# Shaping a nanobody against acylphosphatase

The target is an acylphosphatase from Lactobacillaceae, and the site spans a helix and its neighboring loops. All structures and binding effects here come from computation, not experiment.

Target sequence: MITNEIIVHGLVQGVGFRFMTKLVADQLHVFGTVENLANGDVRIVAQADSETMTHFLTKIKASPSPSGHVETMQVRELTDVQPLHSFRVTG

Starting nanobody, numbered sequentially along the chain: EVKLVESGGGLVQPGGSLRLSCAASGSTSILYLMGWYRQTPGKQRDLVADILPEGDTEYGDSVKGRFTISRDNTKNTVYLQMNSLKPEDTAVYYCYGVLTTDRHYWGQGTQVTVSS

Backbone model:
Amino acid sequence: MITNEIIVHGLVQGVGFRFMTKLVADQLHVFGTVENLANGDVRIVAQADSETMTHFLTKIKASPSPSGHVETMQVRELTDVQPLHSFRVTG
Amino acid sequence: EVKLVESGGGLVQPGGSLRLSCAASGSTSILYLMGWYRQTPGKQRDLVADILPEGDTEYGDSVKGRFTISRDNTKNTVYLQMNSLKPEDTAVYYCYGVLTTDRHYWGQGTQVTVSS
């Protein structure tokens, strides 16, 4: 199990991105959160095994919403994270 | 198979209001996401608003504060109340629904024209 913080930059707020990210996460059994940041980016926390994480990141990079566009993703591994059991839209 | 049918479009003067409706048929399950996109010629479809079954909403920046999305889960229907309409709101409005990540549906679109 890996836990990553993903900072997504692009046309990602006001375009359905967070709601579709949750749907993708639930389909793949990825746990975590997604929230809008004040600077226009989206922050995702994702917990999954390595193979699932790769699949999840690929889906997010391609934008899960029809009008969204991902310019960059910054991925950073988090340590000392307790196991999560759901994926939630928090902000 | 799921079909989305829009109604309520038309011609309205600036400052006026319209209410769009979209009913989903052919699904035994509530759609996960329902919403509205709009498109002007030569441009991509832009999100207007979307809504989850529990009522969480999202709006495009240009319509926030003027448009209100709502849904009736018992009728599998989504509504868009459009107030304070401007000429730049002129577009074809498409109903959009998502059942699963692989099952996305679009309505045929309804024209909204804001003009004096």

Initially, the binder's CDR1 and CDR2 loops surround target Phe19, CDR3 reaches along the helix to Gln27, and framework aromatics meet target Pro66. Each design is compared with the working design, the best so far.

## CDR2 beside the target's Phe19

Problem: What do Leu52→Met and Glu58→Ser do together in CDR2?

Solution: Predicted affinity falls sharply. Both original residues touch target Phe19, and Glu58 hydrogen-bonds to the backbone of target Gly14, Val15 and Gly16. Serine may be too short for that role, but the variant cannot be placed reliably.

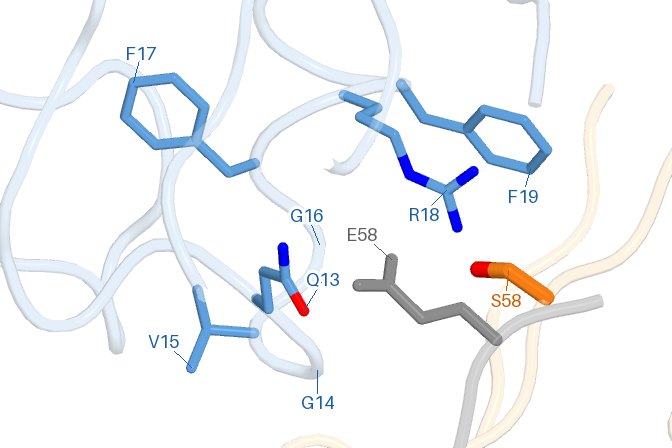
Glu58→Ser near target Gly14 to Phe19, with the old side chain gray, the new one orange and target residues blue. Here and below, any dashes link polar atoms that lie close in one sampled model; a bond that most other predictions lack is treated as absent in the text.

Problem: What about Glu58→Leu alone?

Solution: The calculation disfavors it. Leucine's side chain cannot make glutamate's hydrogen bonds, a plausible cost in this setting, though the new binding geometry is uncertain.

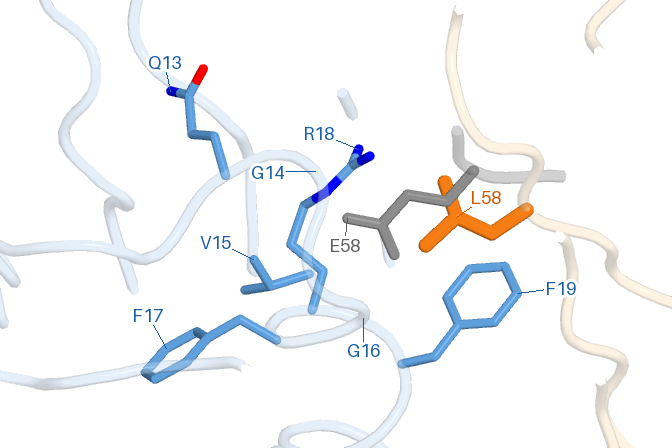
Glu58→Leu beside target Gly14, Val15, Gly16 and Phe19.

## CDR3 and CDR1 along the helix

Problem: How does CDR3 respond to Tyr96→Ile with Thr101→Val?

Solution: The pair is predicted to be tolerated, with no clear gain, and is not kept. Ile96 loses tyrosine's contact with target Pro66. Valine, shaped like threonine, still meets target Leu23, Val24 and Gln27, but drops the hydrogen bond to Gln27. Elsewhere, binder Arg45 gains a backbone hydrogen bond to target Ser67, while binder Tyr32 and Glu58 lose theirs to Phe19 and Gly14.

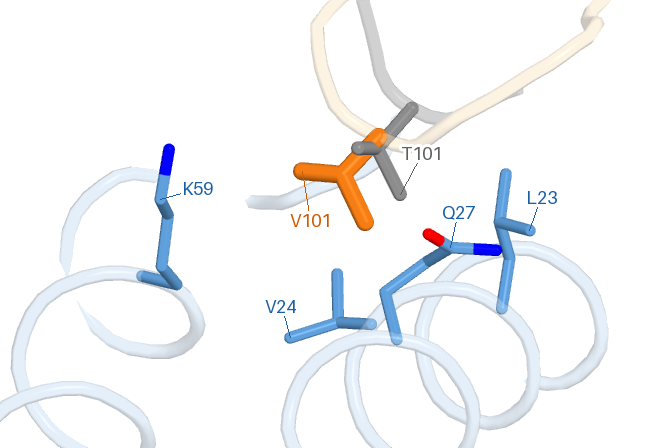
Thr101→Val among target Leu23, Val24 and Gln27.

Problem: What follows from Thr28→Ser and Tyr32→Ser in CDR1?

Solution: Predicted affinity rises, and this becomes the working design. Position 28 has no lasting target contact either way. Ser32 still touches target Leu23 but loses tyrosine's hydrogen bond to the Phe19 backbone. Binder Val98 now reaches Leu23, while Glu58 loses its bond to target Gly14 and is modelled in a salt bridge with Arg18. These mixed changes do not clearly explain the gain.

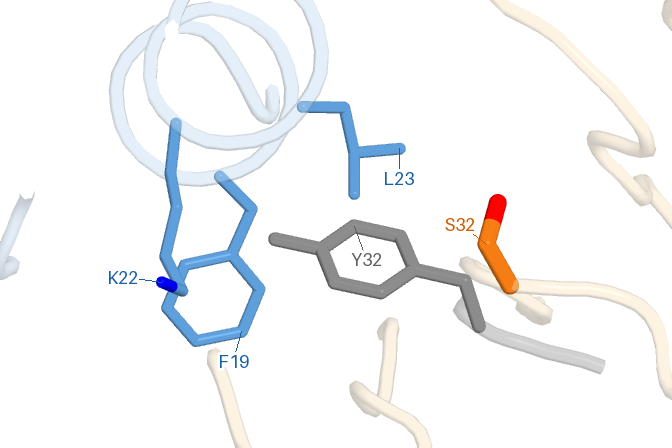
Tyr32→Ser near target Phe19, Lys22 and Leu23.

## The Phe19 patch and its flanks

Problem: How do Leu52→Asn and Glu58→Asn fare?

Solution: They are computed to be strongly unfavorable. Leu52 lies against target Phe19 and Lys22, while Glu58 pairs with Arg18. The short amides remove both hydrophobic surface and charge, and no dependable complex emerges.

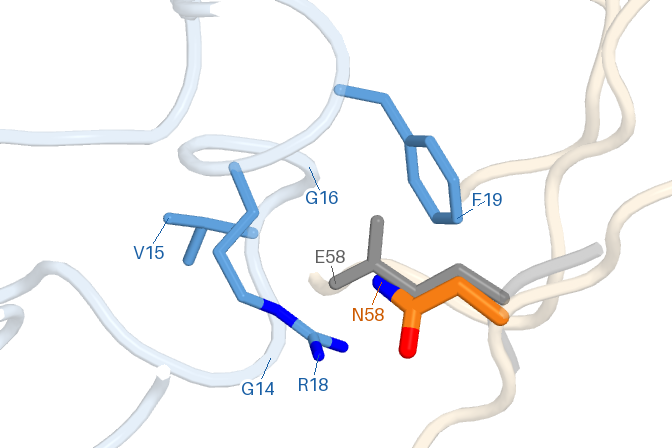
Glu58→Asn beside target Arg18 and Phe19.

Problem: And Leu52→Thr with Tyr96→Gly?

Solution: This pair is predicted to be very damaging. Threonine offers target Phe19 less nonpolar surface, and glycine removes the ring that meets target Pro66. With the binder's position unresolved, either could be responsible.

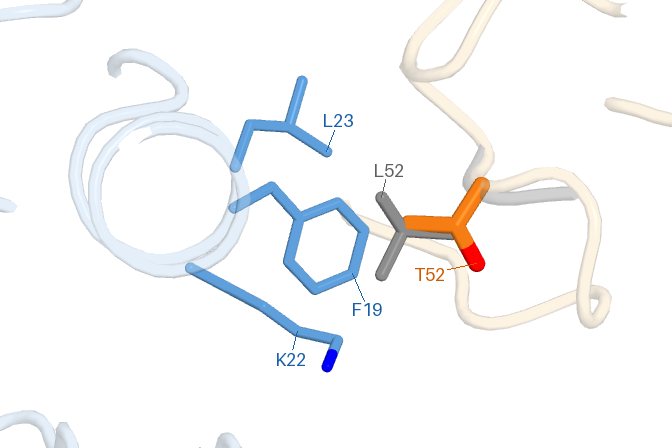
Leu52→Thr near target Phe19 and Lys22, with the variant overlaid on the earlier pose.

Problem: What happens when Glu58→Leu accompanies Thr101→Val?

Solution: The calculation strongly favors the pair, and both enter the working design. Leu58 trades the salt bridge for close contact with target Arg18, Phe19 and Val89. Val101 keeps its helix contacts without the hydrogen bonds to Gln27. Binder Tyr37 moves from target Pro66 to Val15, hydrogen-bonding to its backbone, and binder Gln44 reaches target Leu11.

Leu58 was disfavored earlier, so context matters. Glutamate may have become easier to replace once its backbone bonds gave way, but neither substitution can claim the gain alone.

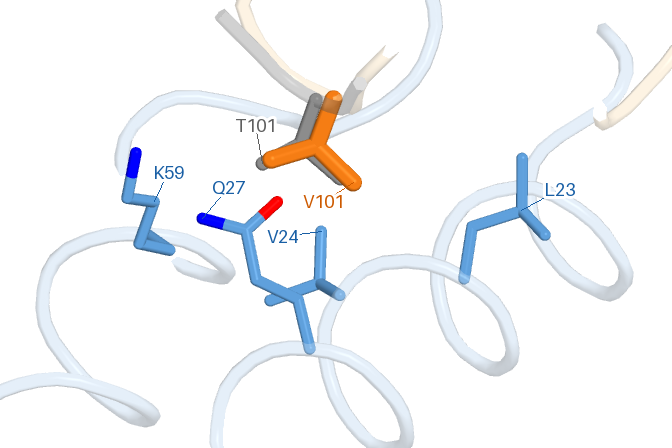
Thr101→Val beside target Leu23, Val24 and Gln27.

Problem: What do Thr57→Ala and Leu58→Tyr do in CDR2?

Solution: Predicted affinity falls steeply. Thr57 only grazes target Phe19, whereas Leu58 fits among Arg18, Phe19 and Val89. Tyrosine could crowd that space, or alanine could alter the loop; the model settles on no clear arrangement.

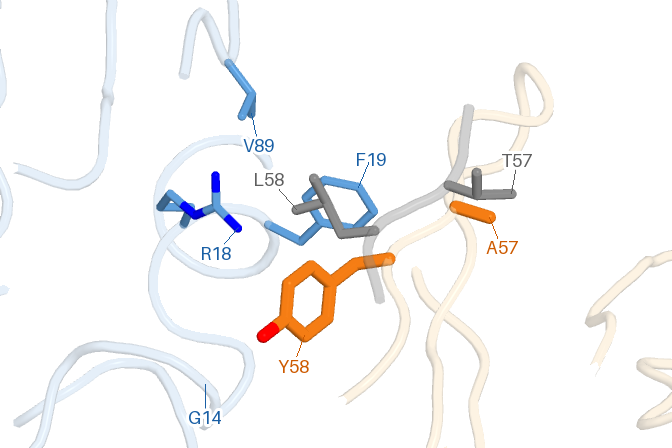
Leu58→Tyr and Thr57→Ala near target Arg18, Phe19 and Val89.

Problem: How does the interface take Leu52→Trp and Val101→Phe?

Solution: The calculation heavily disfavors them. Leu52 already meets target Phe19, and Val101 sits against Leu23, Val24 and Gln27. Large rings may not fit, although no trustworthy structure confirms this.

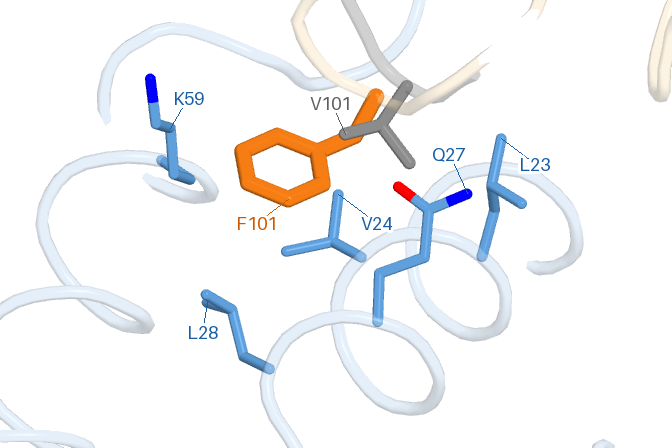
Val101→Phe near target Leu23, Val24, Gln27 and Leu28.

Problem: What about Leu33→Lys in CDR1 with Leu52→Ile?

Solution: The combination is computed to be highly unfavorable and leaves the docking uncertain. Binder Leu33 touches target Phe19, Met20 and Leu23, an oily patch poorly suited to a charge. Isoleucine also changes the shape offered to Phe19.

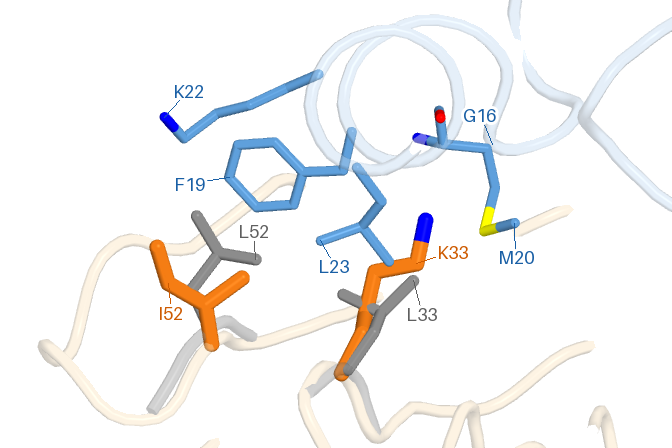
Leu33→Lys and Leu52→Ile near target Phe19, Met20 and Leu23, overlaid on the earlier pose.

Problem: And if Leu33→Phe accompanies Leu52→Ile?

Solution: Predicted affinity again falls far, without a reliable placement. Both positions remain hydrophobic, so shape probably matters around target Phe19. Because this design and the previous one share Ile52, neither isolates position 33.

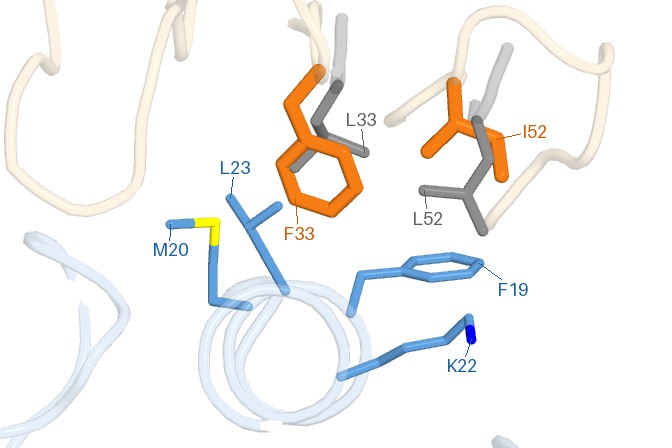
Leu33→Phe and Leu52→Ile beside target Phe19, Met20 and Leu23.

## CDR2 and the two ends of CDR3

Problem: What comes of Glu54→Val and Tyr96→Arg?

Solution: They are predicted to be severely damaging. Glu54 only brushes target Lys22, and valine makes no persistent contact. Arg96 still touches target Pro66, but binder Trp106 no longer does. Binder Arg45 and Leu47 lose contacts with Ser67 and Gly16, while His104 reaches Met20 and Pro66. Aromatic rings stack well against proline, so a disturbed cluster there may contribute.

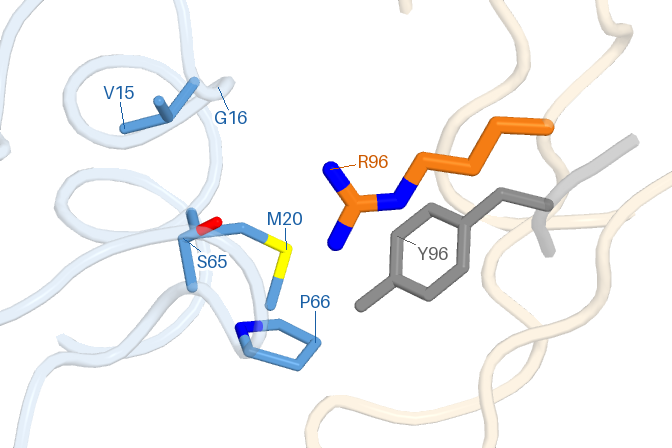
Tyr96→Arg near target Met20, Ser65 and Pro66.

Problem: How do Thr57→Gly and Asp102→Thr fare?

Solution: The calculation strongly disfavors the pair and finds no firm binding mode. Binder Asp102 forms a salt bridge with target Lys59 that neutral threonine cannot make. Glycine might also loosen CDR2.

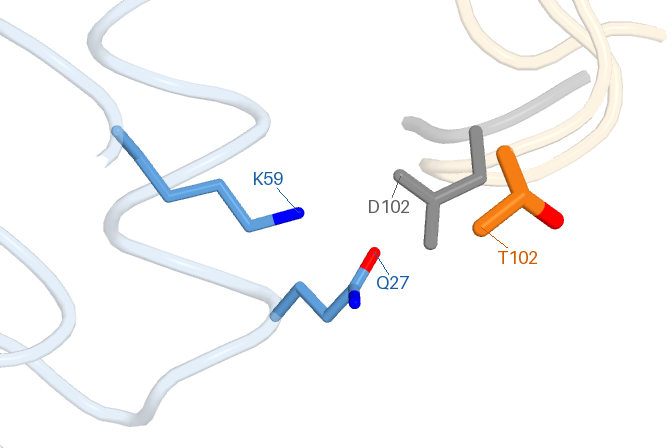
Asp102→Thr near target Gln27 and Lys59, overlaid on the earlier pose.

Problem: What does Leu52→Asn do by itself?

Solution: Predicted affinity drops greatly. The variant's geometry is uncertain, but this time the loss belongs to position 52. Asparagine is close to leucine in size yet polar, which suggests that target Phe19 needs a nonpolar neighbor here.

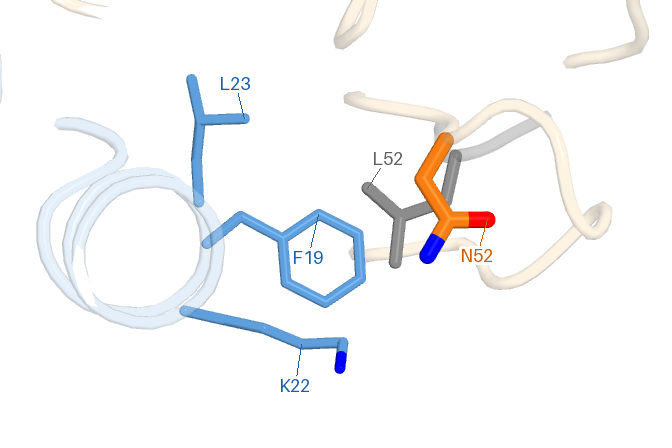
Leu52→Asn beside target Phe19, Lys22 and Leu23.

Problem: What about Thr57→Leu alone?

Solution: It is predicted to be advantageous and joins the working design. Leucine, like threonine, only skims target Phe19, but the whole binder shifts. Binder Ser32 gains a hydrogen bond to target Gln27, Val101 reaches Leu28, and Tyr37 returns from Val15 to Pro66, while Gln44 leaves Leu11. The benefit therefore seems indirect.

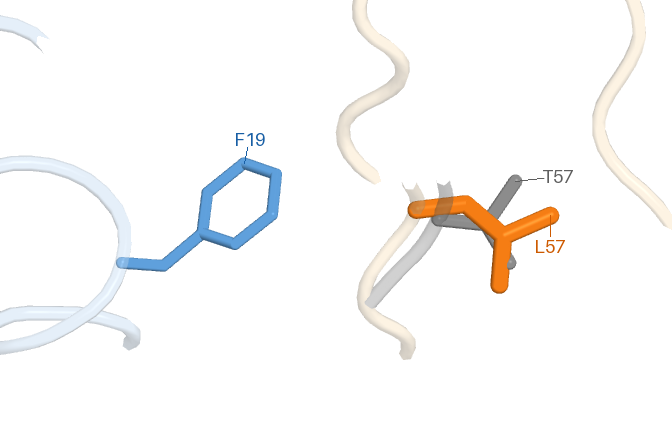
Thr57→Leu near target Phe19, with the old binder overlaid on the new pose.

Problem: What follows from Asp102→Arg in CDR3?

Solution: It is computed to be very unfavorable. Aspartate hydrogen-bonds to target His55 and pairs with Lys59. Arginine would plausibly be repelled by that lysine, though no convincing complex is available to show it.

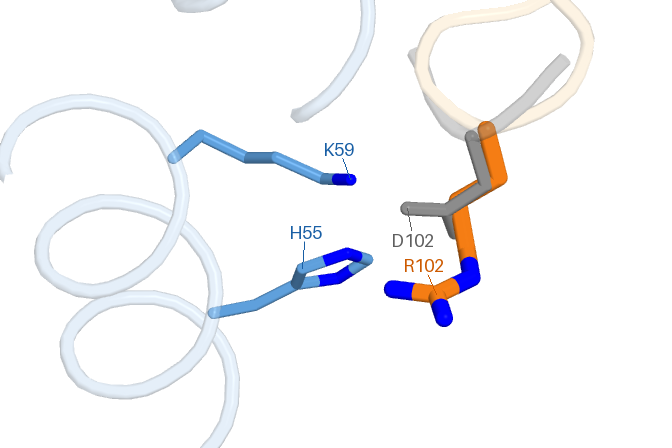
Asp102→Arg near target His55 and Lys59, overlaid on the earlier pose.

## What the target wants

The best design carries Thr28→Ser, Tyr32→Ser, Thr57→Leu, Glu58→Leu and Thr101→Val. Its interface is modelled with confidence, and its predicted binding is far better than the starting nanobody's.

Final sequence: EVKLVESGGGLVQPGGSLRLSCAASGSSSILSLMGWYRQTPGKQRDLVADILPEGDLLYGDSVKGRFTISRDNTKNTVYLQMNSLKPEDTAVYYCYGVLTVDRHYWGQGTQVTVSS

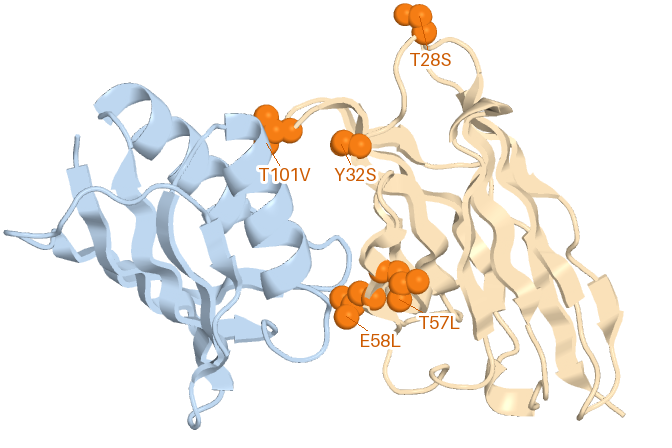
The final complex, with the target pale blue, the binder pale orange and side chains that differ from the start as orange spheres.

The predictions favor medium-sized aliphatic side chains around target Phe19, supplied by binder Leu33, Leu52 and Leu58, with Asp50 alongside. Leu52 has the clearest support, since every design replacing it fares far worse, while Leu58 depends on context. Leucine at 57 appears to help by repositioning the binder.

Along the helix, the favored design has a small polar Ser32 bonding to target Gln27, and a compact Val101 against Val24, Gln27, Leu28 and Lys59. Acidic Asp102 complements target His55 and Lys59, and the binder's aromatic Tyr37, Tyr96 and Trp106 gather at target Pro66.

The calculations argue against a polar residue at 52 and a positive charge at 102. More tentatively, because these substitutions come only in pairs, they discourage bulky rings at 33, 52, 58 and 101, lysine at 33, alanine or glycine at 57, and glycine or arginine at 96.